User: The target is a beta/gamma crystallin 'Greek key' domain-containing protein from Conidiobolus coronatus.

Target sequence: MKFILILPTLITSLSSRHLERRADGDTLSLYEHSSYNGREWKFTPRIFCKTLDGDARNQASSAHWRVKAPRNFKVQFYTEDNCRGNMKEWPGDQRYEDQPSNFGADGINDVIKSFRLVQQD

Starting nanobody, numbered sequentially: QVQLQQSGGGLVQAGGSLRLSCAASGRTDSIRAMGWFRQAPGKEREFVGGITAATGFITYADSVRGRFTISRDDAKATVYLQMNSLKPEDTAVYYCATDLRVRVGGRLVDEVIWGQGTQVTVSS

In silico complex, binder last:
Amino acid sequence: MKFILILPTLITSLSSRHLERRADGDTLSLYEHSSYNGREWKFTPRIFCKTLDGDARNQASSAHWRVKAPRNFKVQFYTEDNCRGNMKEWPGDQRYEDQPSNFGADGINDVIKSFRLVQQD
Amino acid sequence: QVQLQQSGGGLVQAGGSLRLSCAASGRTDSIRAMGWFRQAPGKEREFVGGITAATGFITYADSVRGRFTISRDDAKATVYLQMNSLKPEDTAVYYCATDLRVRVGGRLVDEVIWGQGTQVTVSS
Repeated sequence: MKFILILPTLITSLSSRHLERRADGDTLSLYEHSSYNGREWKFTPRIFCKTLDGDARNQASSAHWRVKAPRNFKVQFYTEDNCRGNMKEWPGDQRYEDQPSNFGADGINDVIKSFRLVQQD
Repeated sequence: QVQLQQSGGGLVQAGGSLRLSCAASGRTDSIRAMGWFRQAPGKEREFVGGITAATGFITYADSVRGRFTISRDDAKATVYLQMNSLKPEDTAVYYCATDLRVRVGGRLVDEVIWGQGTQVTVSS
């Protein structure tokens, strides 16, 4: 549990303890277009593989996430169901603005079929 | 091969508690994570929470955070789900799951093995 980085928002005067539930929830968004544009599909990042079975399947061109996992975790995106096939990954704690803005440059544009949060060890 | 045997579940009033258990058998050394999913009638199966085998890192879905607790007994290859402050919307069939890397036809693949499911019903 690594909440050290989350505590005391920049200004605390805003009742920044943020009802630790809602404000602290981990999220992962897939976007239809590059640079986080177009339709957004929101998911809870999870340590079990999530196979995309809805509108987001084979449609993602960029992704953003907020994950409070330890530094040795990765966010992995796969080109087949059940976290199989080709894979690209980023550190779970990658700076928000440095997260994948163009899956085309990563070679997996519009072919992502599953993803997961995984602990490296 | 890994098999899962679930126990626990049942009927409880809102605000009550239940504890579910999931025992793994077989090649349990291939388990990378264990966790819980649930499926309410007419809804897709959803992740509830899970725990990694290597370091015991636990994650929860937002809907249960603070109310449900996952723990494990490594000697028994068993994972528990303690459910407190239960609400009618927690009513579902709960499935234990394992995430493992197994060899199929000479290659390694990820596989999820499911328990048989147990009904949890929370009455108002």

Advisor: All structures and changes in binding here are computed predictions, unconfirmed by measurement.

User: What do the nanobody mutations Gly50Ile and Arg107Lys do? Gly50 in CDR2 grazes target Ile47, while Arg107 in CDR3 has no lasting contact.

Advisor: The candidate ranks far lower, with no reliable binding pose. Isoleucine may crowd a spot suited to glycine, though neither mutation is tested alone.

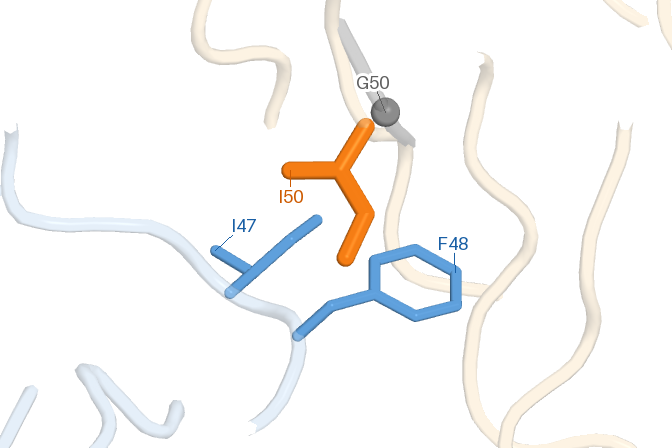
Gly50Ile overlaid on the earlier pose near target Ile47 and Phe48, with the old side chain gray, the new orange and target residues blue. Here and below, any dashes link polar atoms that lie close in one sampled model; the text counts only contacts that most of the models share.

User: And Thr52Gln with Phe57Ser, in CDR2? Thr52 lies against target Ile47 and hydrogen-bonds to Gln119; Phe57 rests on target Ala69, Pro70 and Phe73.

Advisor: This ranks far lower and cannot be placed with confidence. Serine probably leaves that nonpolar patch uncovered, and glutamine may be too long.

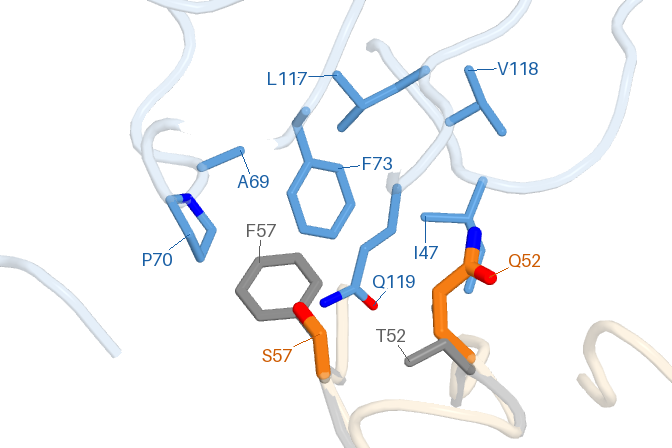
Thr52Gln and Phe57Ser overlaid near target Ile47, Phe73 and Gln119.

User: What about Gly50Ser with Ala97Gly? Gly50 skims target Ile47, and Ala97 in CDR3 touches target Phe48.

Advisor: It ranks far lower, and its placement is uncertain. Position 50 may lack room even for serine, or Ala97's methyl group may be missed.

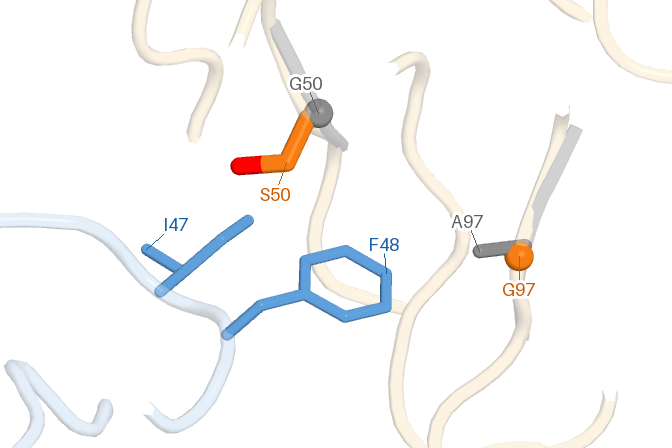
Gly50Ser and Ala97Gly overlaid near target Ile47 and Phe48.

User: Arg32 in CDR1 sits near the similarly charged target Arg116, and Val109 in CDR3 brushes target Arg84. How do Arg32His and Val109Asp fare?

Advisor: They rank far lower, without a dependable pose. Both look electrostatically favorable, so the contacts don't explain this.

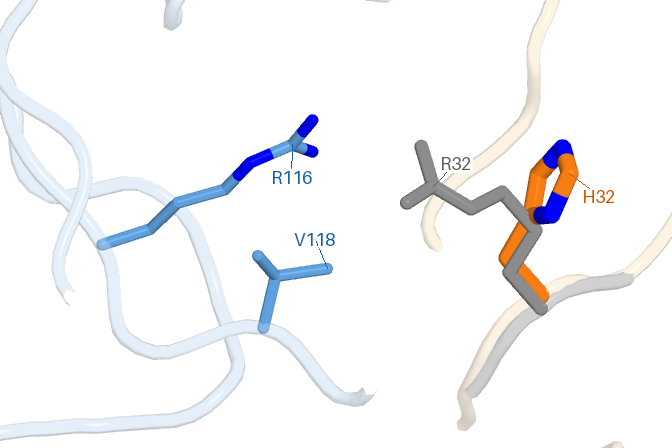
Arg32His overlaid near target Arg116 and Val118.

User: What about Phe57Gln with Thr59Asn? Phe57 covers the target's Phe73 patch, and Thr59 in CDR2 lightly touches target Ile47.

Advisor: The pair ranks far lower, and no convincing pose emerges. Losing the ring at 57 is a plausible cause, though Asn59 may contribute.

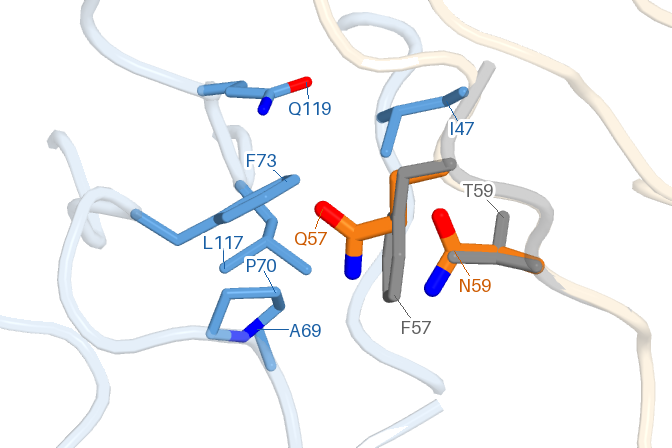
Phe57Gln and Thr59Asn overlaid near target Ile47, Pro70 and Phe73.

User: And Ala54Ser with Thr55Ser, in CDR2? Ala54 has no regular contact; Thr55 leans on target Gln119 and hydrogen-bonds to it.

Advisor: This candidate ranks higher and becomes the best design so far. Ser55 keeps the hydrogen bond, and Ser54 just reaches Gln119. Small hydroxyl side chains may suit that amide, but the contacts change too little to explain the gain.

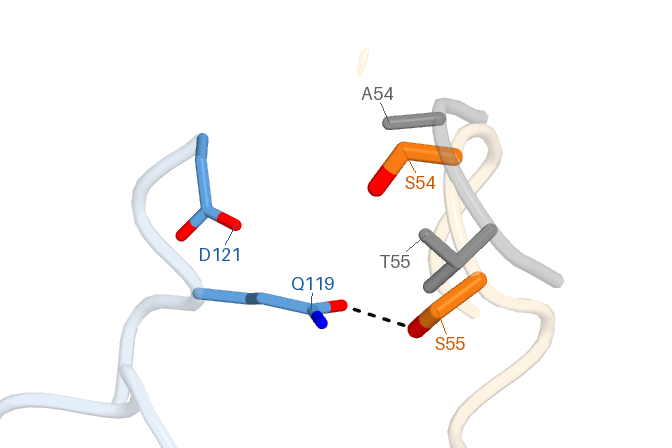
Ala54Ser and Thr55Ser beside target Gln119 and Asp121.

User: What do Val109Phe and Asp110Tyr do in CDR3? Val109 now lacks a steady contact. Asp110 forms a salt bridge with target Arg116 and a backbone hydrogen bond to target Arg84.

Advisor: They rank far lower. The pose shifts, with Phe109 against Arg84 and Tyr110 against Arg116, and the nanobody's Arg32 no longer near Arg116. The new packing apparently fails to repay the lost polar bonds.

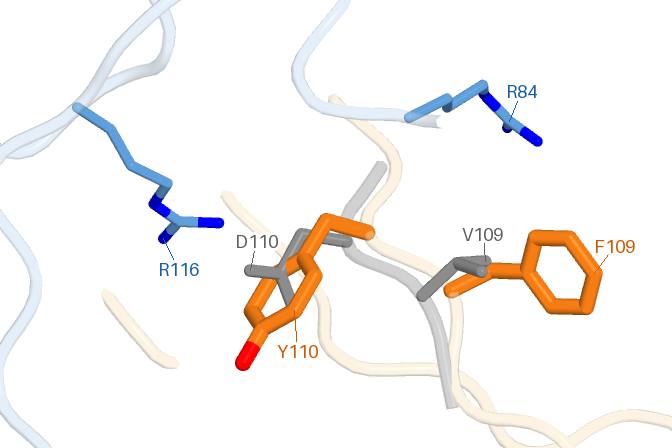
Val109Phe and Asp110Tyr by target Arg84 and Arg116, with the old binder overlaid on the new pose.

User: And Thr28Ile with Asp110Trp? Thr28 in CDR1 has no consistent contact, while Asp110 bonds to target Arg84 and Arg116.

Advisor: These rank higher, giving a new best design so far. Trp110 lies against target Arg116 and Val118. The nanobody's Asp99 takes over the salt bridge to Arg116, and its Arg32 is no longer close to that charge. Ile28 still makes no steady contact, so the broad indole plus the replacement bridge is the likelier explanation.

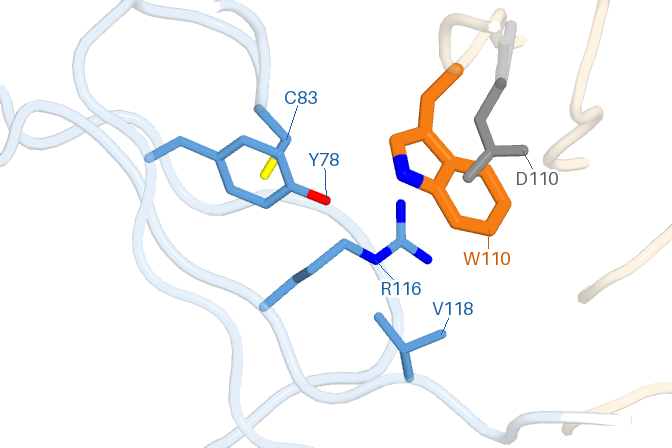
Asp110Trp by target Tyr78, Arg116 and Val118, with the old binder overlaid on the new pose.

User: What about Ile58Thr with Asp99Gly? Ile58 in CDR2 has no stable contact; Asp99 in CDR3 touches target Phe48 and pairs with Arg116.

Advisor: The candidate ranks far lower and binds in a different modelled pose, with Thr58 grazing target Gln119 and Gly99 grazing target Leu19. Removing Asp99's packing and charge probably releases an anchor.

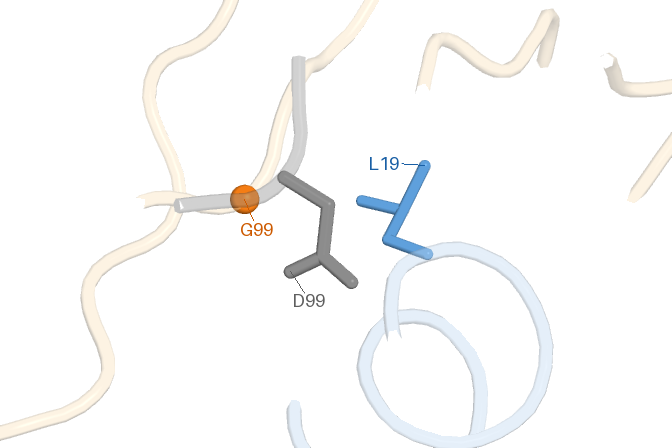
Asp99Gly near target Leu19, with the old binder overlaid on the new pose.

User: And Ile31Lys with Phe57Asp? Ile31 in CDR1 makes no lasting contact, while Phe57 covers target Ala69, Pro70 and Phe73.

Advisor: It ranks far lower, with no trustworthy pose. A carboxylate is likely a poor match for that nonpolar surface, though Lys31 could also matter.

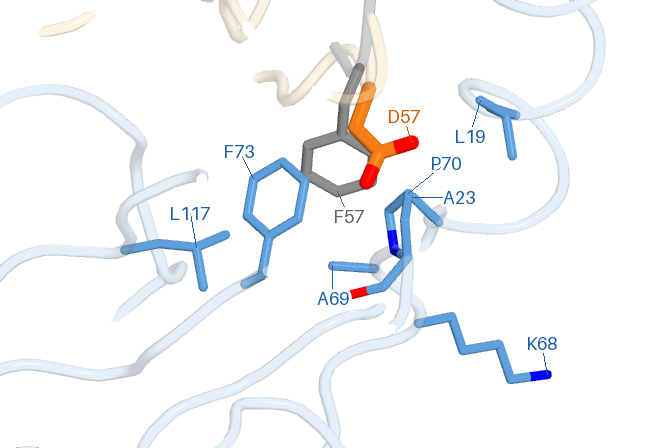
Phe57Asp overlaid near target Ala69, Pro70 and Phe73.

User: How about Phe57Tyr with Ile58Thr? Phe57 sits on that same patch, and Ile58 has no steady partner.

Advisor: This ranks higher and is now the best design so far. Tyr57 keeps the ring contacts and adds a hydrogen bond to target Asp26, while Thr58 makes no regular contact. Elsewhere, the nanobody's Phe47 meets target Phe48, and Trp110 hydrogen-bonds to target Tyr78. The added hydroxyl at 57 probably helps by reaching a polar partner without sacrificing packing.

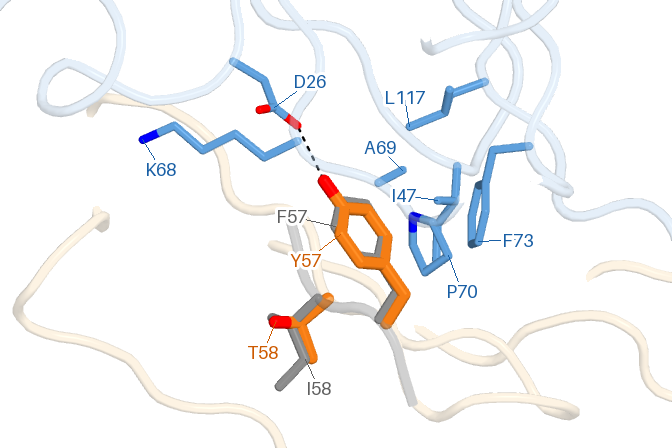
Phe57Tyr and Ile58Thr near target Asp26, Pro70 and Phe73.

User: What do Ile51Val and Asp99Tyr do? Ile51 in CDR2 brushes target Ile47; Asp99 contacts target Phe48 and Arg116.

Advisor: They rank far lower, leaving the pose unresolved. Tyrosine cannot form the salt bridge, which seems more consequential than trimming Ile51.

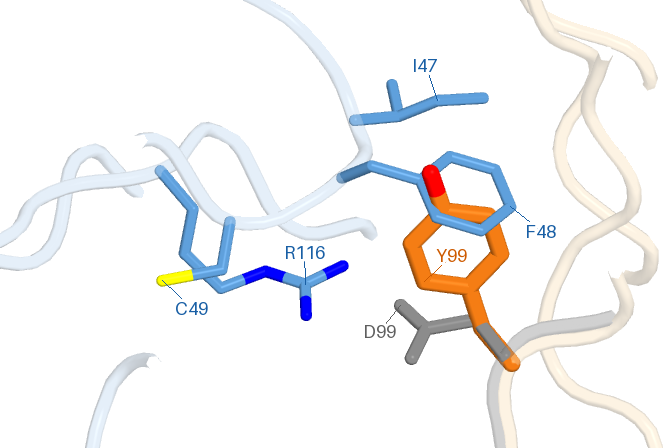
Asp99Tyr overlaid near target Phe48 and Arg116.

User: And Met34Phe with Trp110Gln? Met34 in CDR1 skims target Phe48. Trp110 covers target Arg116 and Val118, hydrogen-bonds to Tyr78, and bonds through backbone to Arg84.

Advisor: The pair ranks far lower. Phe34 only grazes target Ile47 and Phe48, and Gln110 bonds instead to target Cys49's backbone. The nanobody's Arg101 gains a salt bridge to target Asp121, but Asp99 loses its own, and Arg32 again approaches target Arg116. The indole may have been holding this arrangement together.

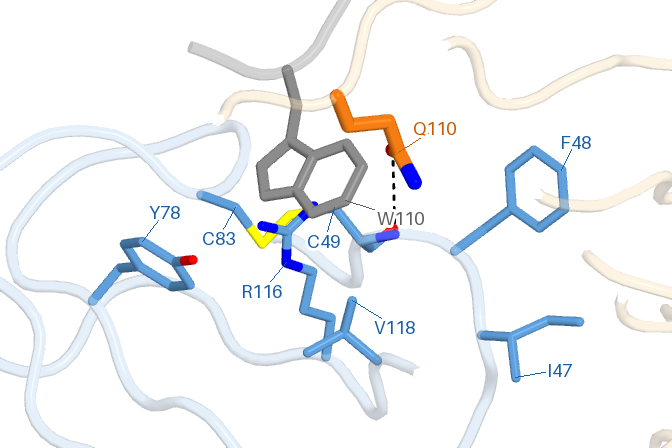
Trp110Gln near target Cys49, Tyr78, Arg116 and Val118.

User: What about Thr52Ser with Trp110Met? Thr52 now touches target Ile47, Phe73 and Gln119, hydrogen-bonding to the latter; Trp110 contacts target Tyr78, Arg84, Arg116 and Val118.

Advisor: This candidate ranks far lower. Ser52 retains only the Gln119 hydrogen bond, Met110 only the backbone bond to Arg84, and Asp99's salt bridge disappears. Both smaller side chains give up packing, so either could be responsible.

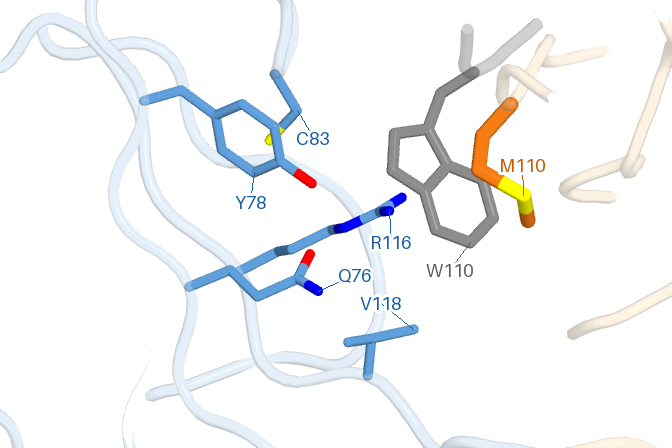
Trp110Met near target Tyr78, Arg116 and Val118.

User: And Tyr57Phe with Asp99Trp? Tyr57 covers the target's Phe73 patch and bonds to Asp26; Asp99 touches target Phe48 and pairs with Arg116.

Advisor: It ranks far lower, with no credible pose. Phenylalanine removes the Asp26 bond but was tolerated earlier, so the bulky, uncharged Trp99 is the stronger suspect.

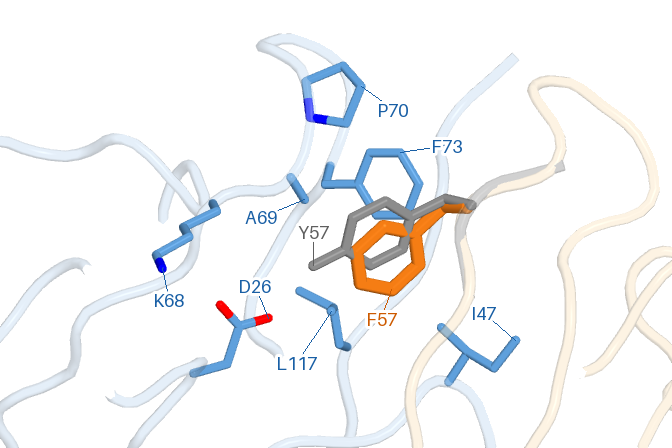
Tyr57Phe overlaid near target Asp26, Pro70 and Phe73.

User: Which design is best overall?

Advisor: The one carrying Thr28Ile, Ala54Ser, Thr55Ser, Phe57Tyr, Ile58Thr and Asp110Trp. It ranks far higher than the start, with a confidently predicted interface.

Its sequence: QVQLQQSGGGLVQAGGSLRLSCAASGRIDSIRAMGWFRQAPGKEREFVGGITASSGYTTYADSVRGRFTISRDDAKATVYLQMNSLKPEDTAVYYCATDLRVRVGGRLVWEVIWGQGTQVTVSS

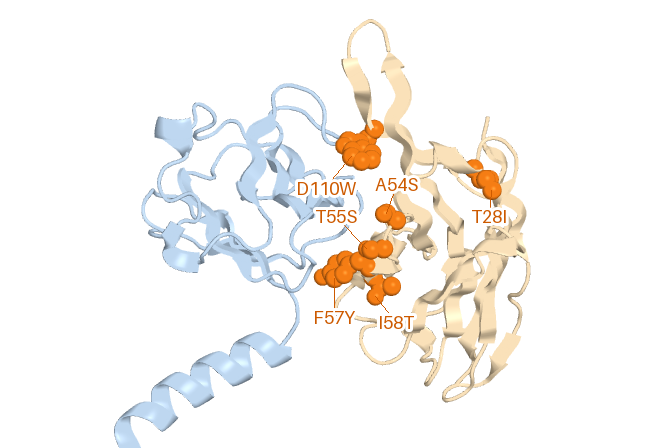
The final complex, with the target pale blue, the nanobody pale orange and side chains that differ from the start as orange spheres.

User: What does this target want from a binder?

Advisor: The predictions favor surrounding target Phe48 with the nanobody's Ala33, Phe37, Phe47, Ala97, Asp99 and Val112. They favor an aromatic ring at 57 over target Ala69, Pro70 and Phe73, preferably tyrosine to reach Asp26, and small hydroxyl side chains, Thr52 and Ser55, at target Gln119. Around target Arg116, they favor Asp99 for the salt bridge and Trp110 for packing and a hydrogen bond to target Tyr78.

They disfavor enlarging Gly50, losing the ring at 57, removing the charge at 99, and shrinking Trp110. Because mutations always come in pairs, these individual preferences remain inferences.